The target is a helix-turn-helix domain protein from an unclassified Clostridium.

Target sequence: MQYGLKIKLKRIEKGYTQKKLAQELSVTVSTIQNYEAEKREPKIETMKKLSKILGISVQDLFFSDEE

Starting nanobody, numbered sequentially along the chain: QVQLQESGGGLVQAGGSLRLSCAASGNINDLFGVGWYRQAPGKERELVASILRSGYTYYADSVKGRFTISRDNAKNTVYLQMNSLKPEDTAVYYCAARPRAGFRMMRSGGSGIAYWGQGTQVTVSS

Predicted complex (target, then binder):
């Protein structure tokens, strides 16, 4: 599964809007949209924050052979 | 489009060291992540270590402190330095890569990992 789709599904599972997630990460809503569309790659610190907020390891979110 | 070729495997005594190399045929900066998997006889394939373009590294608990993954962009190569080897480390080691999105979304058949090497045998004798 592409990491952008994983971010979207985990965000929805946690009950977050894109706006709420953007607030938690101190980024714009457009940036969240671009992460979920894989048009922009998160930096390492943002990957760590995403991992914490979404409850999924950076490795499982960004580098996994699971669907 | 990207081919991965592993090298550096072999037979080594317990306590010894090996360095595996994964050479990419294309530009390694076109890869979002590169990792090493291993599969021992009768076991499922497991992720051992990975390194992302961002510099983020991951290690399985069984290898932390003994293995180090690194990337050399000039040589288009990812290395796995394996120290303090144990018989339990015996396996075929595979290099795997995830391409950056853009180009792969139109041609990918599924998962994020799209490229696999053929594997290199590591055997650690007791």
């Amino acid at each position: 599964m592409q990491y952008g789709l994983k971010i979207k599904l985990k965000r929805i599972e946690k009950g977050y809007t894109q706006k709420k997630l953007a607030q938690e990460l101190s980024v714009t809503v457009s940036t969240i949209q671009n992460y979920e569309a894989e048009k922009r790659e998160p930096k390492i610190e943002t990957m760590k924050k995403l991992s914490k907020i979404l409850g999924i390891s950076v490795q499982d979110l960004f580098f996994s052979d699971e669907e | 489009q990207v081919q991965l070729q592993e090298s550096g495997g072999g037979l080594v005594q317990a306590g010894g060291s090996l360095r595996l190399s994964c050479a990419a045929s294309g530009n390694i900066n076109d890869l979002f992540g590169v990792g090493w998997y291993r599969q021992a006889p009768g076991k499922e394939r497991e992720l051992v270590a990975s390194i992302l373009r961002s510099g983020y590294t991951y290690y399985a608990d069984s290898v932390k402190g003994r293995f180090t993954i690194s990337r050399d962009n000039a040589k288009n190569t990812v290395y796995l330095q394996m120290n303090s080897l144990k018989p339990e480390d015996t396996a075929v080691y595979y290099c795997a890569a995830r391409p950056r999105a853009g180009f792969r979304m139109m041609r990918s058949g599924g998962s994020g990992i799209a490229y696999w090497g053929q594997g290199t045998q590591v055997t650690v004798s007791s």

All structures and changes in binding are computed, not measured.

The first design carries Ile113→Arg in CDR3, and predicted affinity falls sharply. Ile113 rests against the target's Phe63, Ser64 and Asp65, whereas the variant cannot be placed with confidence. Arginine could pair with the aspartate, but in this background that may not make up for losing a hydrophobic neighbor of Phe63.

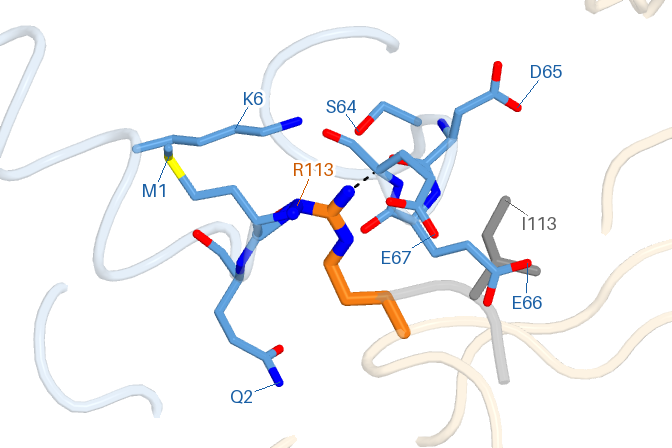
Ile113→Arg near target Ser64, Asp65 and Glu67, with the old side chain gray, the new one orange and target residues blue. Here and below, any dashes link polar atoms that lie close in one sampled model; only those that persist from model to model count as bonds in the text.

With Gly33→Ala in CDR1, the nanobody is expected to bind more loosely than the starting design. Gly33 only grazes target Phe63, and the alanine variant has no reliable pose. There may be little room here, or the loop may need glycine's backbone freedom.

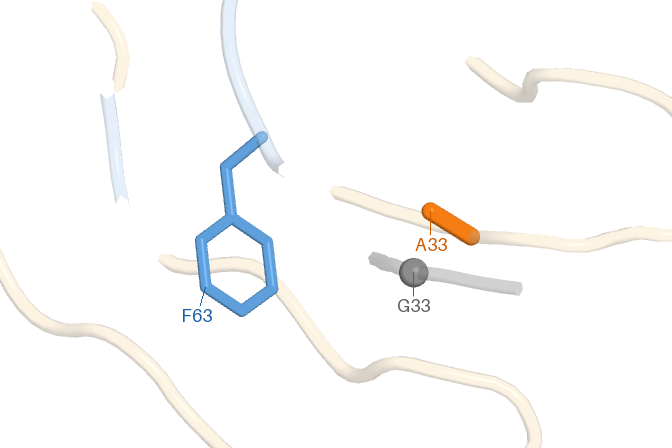
Gly33→Ala beside target Phe63.

After Tyr58→Trp in CDR2, with Met106→Leu and Ile113→Arg in CDR3, modelled binding drops steeply. Tyr58 lies against target Gln59, while Met106 makes no lasting contact. The variant's placement is uncertain. Ile113→Arg is already costly alone, so little can be concluded about the other substitutions.

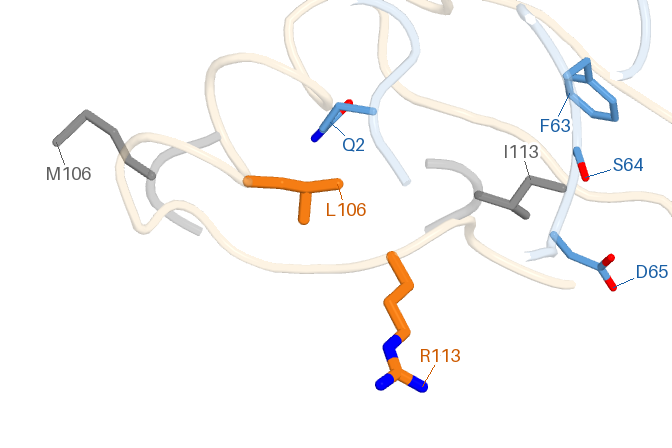
Ile113→Arg and Met106→Leu overlaid on the earlier pose, with target Phe63, Ser64 and Asp65.

The next design combines Arg98→Ser, Arg100→Asp and Ser111→Tyr in CDR3, and predicted affinity is much lower. Arg98 hydrogen-bonds to target Gln2, lies against Tyr3 and Phe63, and forms a salt bridge with Glu38. Arg100 pairs with target Glu41, and Ser111 only brushes Met1. No dependable pose emerges. Removing positive charge and adding negative charge beside the glutamates is a plausible cause, although no substitution is isolated.

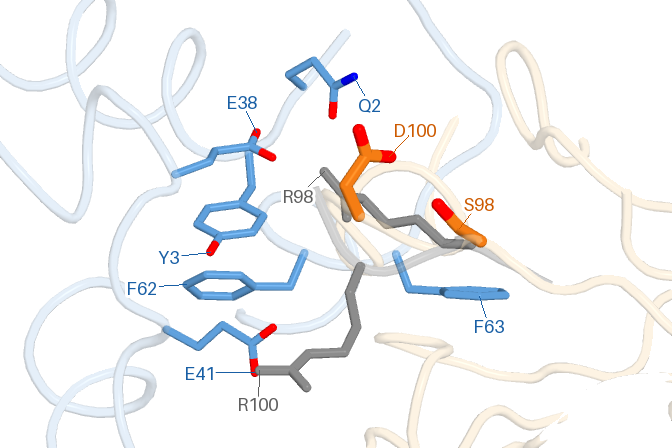
Arg98→Ser and Arg100→Asp overlaid on the earlier pose, with target Tyr3, Glu38 and Glu41.

Ala114→Leu in CDR3 gives a tighter predicted binder than the starting design. Alanine has no persistent contact, but leucine reaches target Phe63 and Asp65, and its backbone hydrogen-bonds to Asp65. Binder Leu52 also gains contact with target Phe62. In exchange, framework residues Tyr37 and Arg45 release target Asp65, and binder Ile113 leaves Phe63. Leucine appears to take over the covering of that aromatic ring, and it is carried forward.

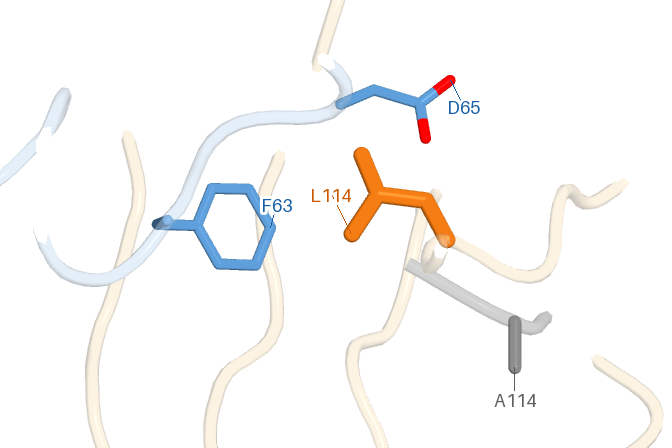
Ala114→Leu with target Phe63 and Asp65.

With Arg98→Lys, Met106→Leu and Ile113→Arg added in CDR3, computed binding rises. Lys98 keeps the contact with target Phe63 but gives up those with Gln2, Tyr3 and Glu38. Residue 106 still has no stable partner. Ile113, which by now touches target Met1 and makes a backbone hydrogen bond to Asp65, yields to an arginine that forms a salt bridge with Asp65 and lies along Glu67. Leu114 may have freed position 113 to serve the acidic tail, which would explain the contrast with the earlier Arg113 designs. The gain cannot be assigned to one substitution, and all three are kept.

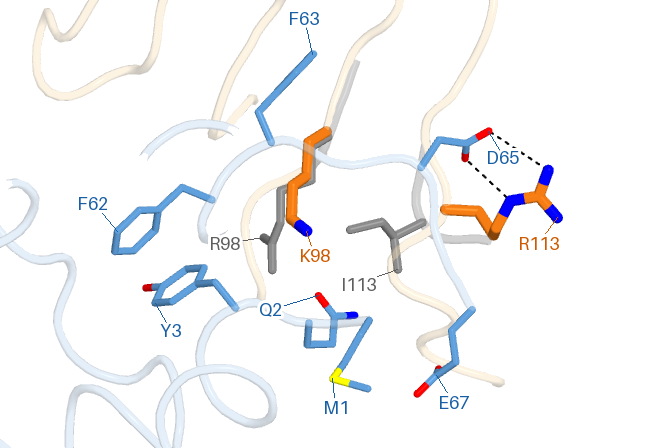
Arg98→Lys and Ile113→Arg with target Phe63, Asp65 and Glu67.

Val34→Ile in CDR1, Thr57→Pro in CDR2 and Ser111→Ala in CDR3 together lower predicted affinity greatly. Val34 is at the edge of target Phe63, Thr57 has no regular contact, and Ser111 skims Met1, Gln2, Glu66 and Glu67. The variant has no trustworthy pose, and these faint contacts do not explain the loss. Proline might distort the strand between the binder's contacting Tyr56 and Tyr58.

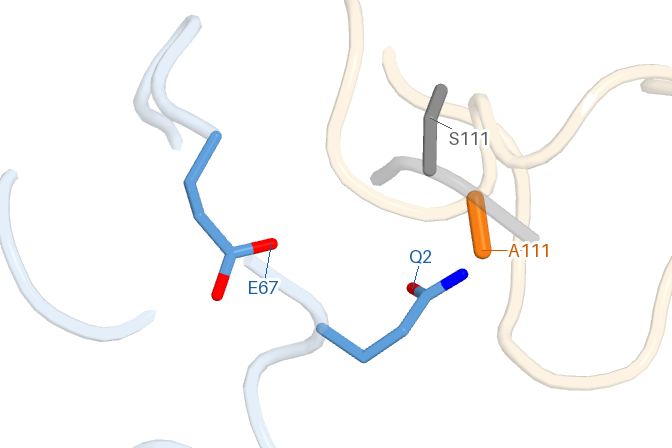
Ser111→Ala overlaid on the earlier pose, with target Gln2 and Glu67.

Gly33→Ile in CDR1 yields a far looser predicted binder than the best design so far. Isoleucine does press against target Phe63, and binder Tyr37, Lys98 and Arg100 gain contacts. However, CDR2 loses its hold: Arg53 parts from target Glu41, Ser54 from Met47 and Tyr56 from Val58. Together with the alanine result, this suggests that a side chain here disturbs the surrounding fit.

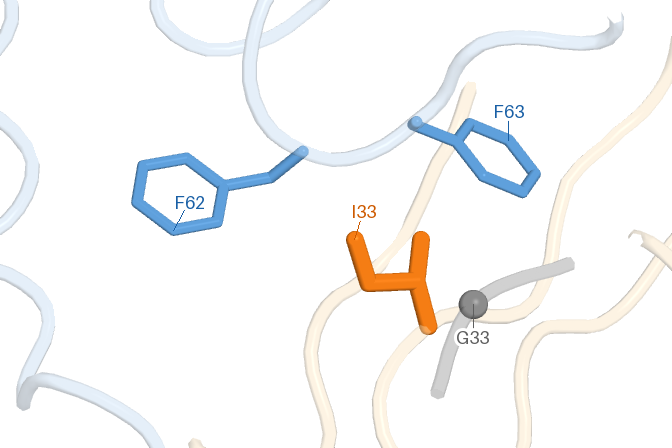
Gly33→Ile with target Phe62 and Phe63.

After Ser50→Ala in CDR2, modelled binding stays about level. Both residues sit against target Phe63, so small size seems to matter more than the hydroxyl. Serine is retained.

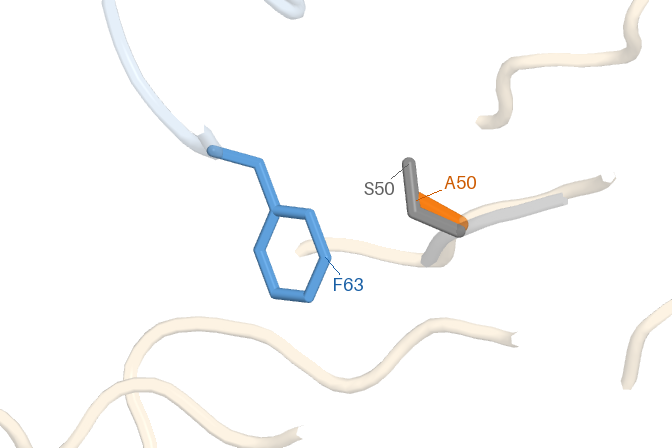
Ser50→Ala beside target Phe63.

The next design carries Tyr58→Ile in CDR2, and predicted affinity declines steeply. The tyrosine lies against target Gln59, while the isoleucine variant cannot be positioned reliably. A branched aliphatic group may be a poor replacement for a flat ring beside the glutamine.

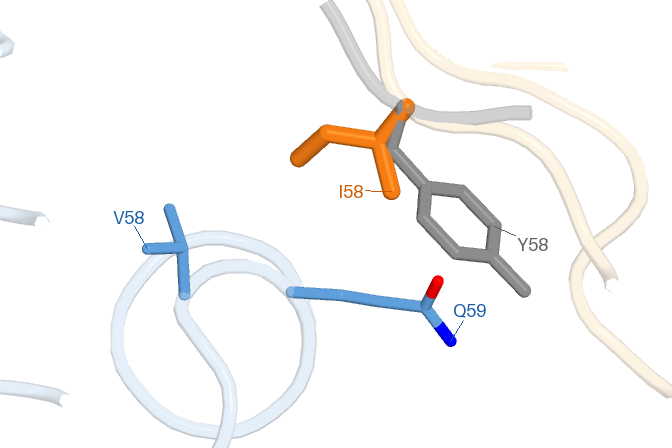
Tyr58→Ile with target Val58 and Gln59.

With Ser50→Lys in CDR2, the nanobody is expected to bind much more weakly than the best design so far. The serine fits against target Phe63, and lysine leaves the pose unresolved. Since alanine is tolerated, the long, charged side chain is probably too large or too polar for this spot.

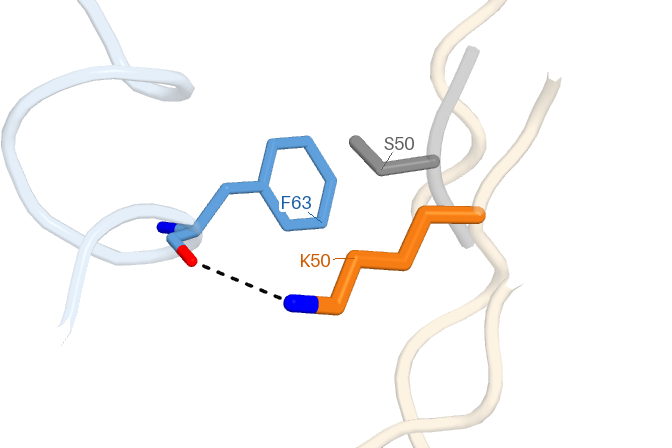
Ser50→Lys beside target Phe63.

Following Tyr58→Ser in CDR2, computed binding moves downward. Serine still touches target Gln59, but neighboring contacts shift. Binder Ser50 gains a hydrogen bond to Gln59, Tyr37 reaches target Phe63, and Ser54 moves from target Met47 to Ile44. Binder Leu52 also loses Met47, and Leu114 loses target Ser64. The tyrosine ring may therefore help seat the whole loop, a role neither serine nor isoleucine appears to fill.

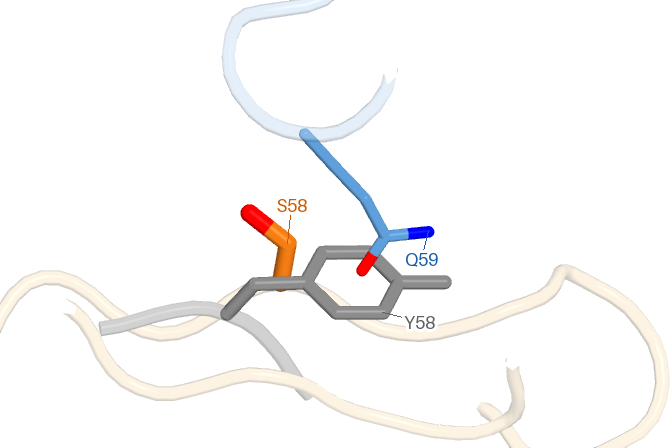
Tyr58→Ser beside target Gln59.

Ser54→Asn in CDR2 improves predicted affinity. Serine rests only on target Met47. Asparagine keeps that contact, adds Ile44 and hydrogen-bonds to the backbone of Pro42, while framework Trp116 gains a hydrogen bond to target Asp65. The amide seems to have the reach and polarity to engage the exposed loop backbone next to the helix. Asn54 is carried forward.

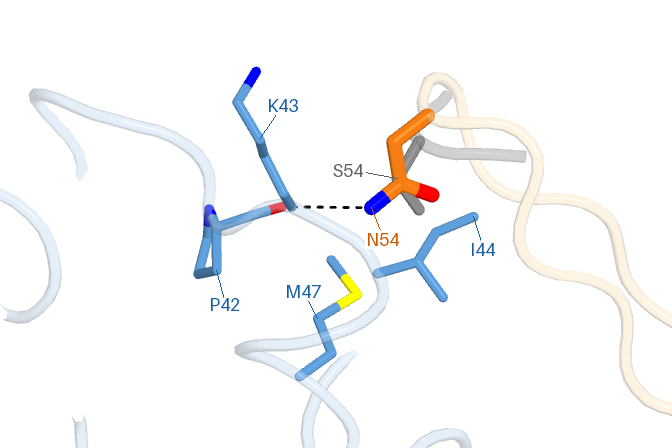
Ser54→Asn with target Pro42, Ile44 and Met47.

Arg53→Tyr in CDR2 gives a looser predicted binder than the best design so far. Tyrosine lies against target Glu41 and Met47 and hydrogen-bonds to the Pro42 backbone, but the arginine's salt bridge with Glu41 is gone. Charge pairing is apparently worth more here than the added contacts.

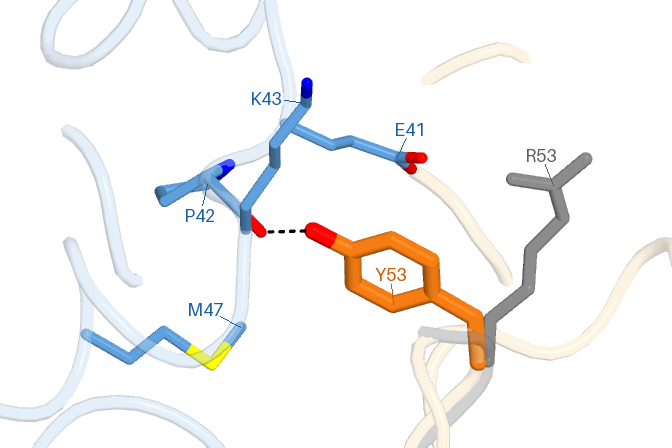
Arg53→Tyr with target Glu41, Pro42 and Met47.

With Asn54→Ile in CDR2 and Ala101→His and Leu114→Asn in CDR3, modelled binding falls a long way. Ile54 touches target Lys43, Ile44 and Met47 but cannot keep the hydrogen bond to Pro42. His101 loses alanine's contact with target Glu38. Asn114 stays on target Asp65 but trades leucine's packing against Phe63 for a hydrogen bond to its backbone. Binder Lys98 gains polar contacts with Phe63 and Asp65 and Tyr37 reaches Phe63, while Ser111 releases target Met1 and Arg113 releases Glu67. Reversing the polar and hydrophobic roles of positions 54 and 114 may be responsible, though the effects cannot be separated.

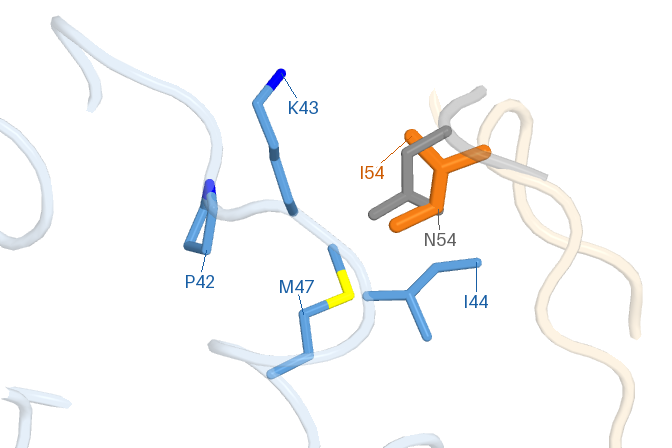
Asn54→Ile with target Pro42, Lys43, Ile44 and Met47.

Phe32→Tyr and Gly35→Asn in CDR1, with Tyr56→Phe in CDR2, reduce predicted affinity severely. Phe32 nestles among the target's Tyr3, Glu41, Met47 and Phe62, Gly35 lightly touches Phe63, and Tyr56 covers Ile44 and Val58. The variant has no convincing pose. A hydroxyl in the largely hydrophobic pocket or added bulk near Phe63 could be to blame, but neither is tested alone.

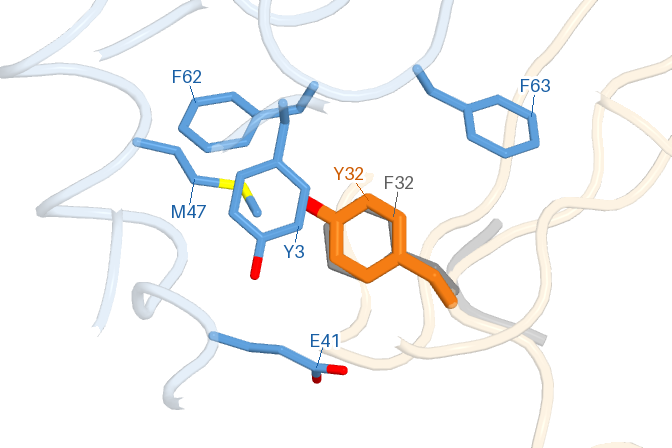
Phe32→Tyr with target Tyr3, Glu41, Met47 and Phe62.

The best design overall carries Ser54→Asn, Arg98→Lys, Met106→Leu, Ile113→Arg and Ala114→Leu. It is predicted to bind far better than the starting nanobody, with a confidently modelled interface.

Final sequence: QVQLQESGGGLVQAGGSLRLSCAASGNINDLFGVGWYRQAPGKERELVASILRNGYTYYADSVKGRFTISRDNAKNTVYLQMNSLKPEDTAVYYCAAKPRAGFRMLRSGGSGRLYWGQGTQVTVSS

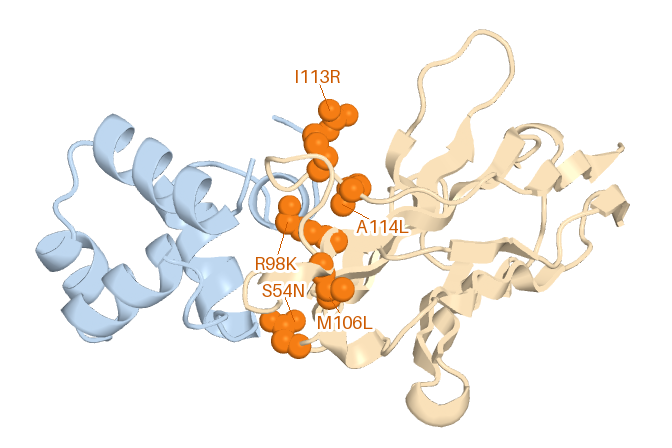
The final complex, with the target pale blue, the binder pale orange and side chains that differ from the start as orange spheres.

The predictions favor a binder that covers the target's hydrophobic patch and meets the acidic residues around it with positive charge. Binder Phe32, Leu47, Leu52, Tyr56 and Leu114 cover the patch formed by target Ile44, Met47, Val58, Phe62 and Phe63, with Lys98 also against Phe63. Near that ring, the binder does best with glycine at 33 and serine or alanine at 50. Tyrosine is preferred at 58, against target Gln59, and asparagine at 54, where it reaches the Pro42 backbone. Binder Arg53 and Arg100 pair with target Glu41. Arg113 pairs with target Asp65 and Glu67, but is favored only in the design background containing Leu114 and Lys98.

The predictions argue against a side chain at 33, a long charged residue at 50, isoleucine or serine at 58, and giving up the positive charge facing Glu41, even in exchange for more contacts.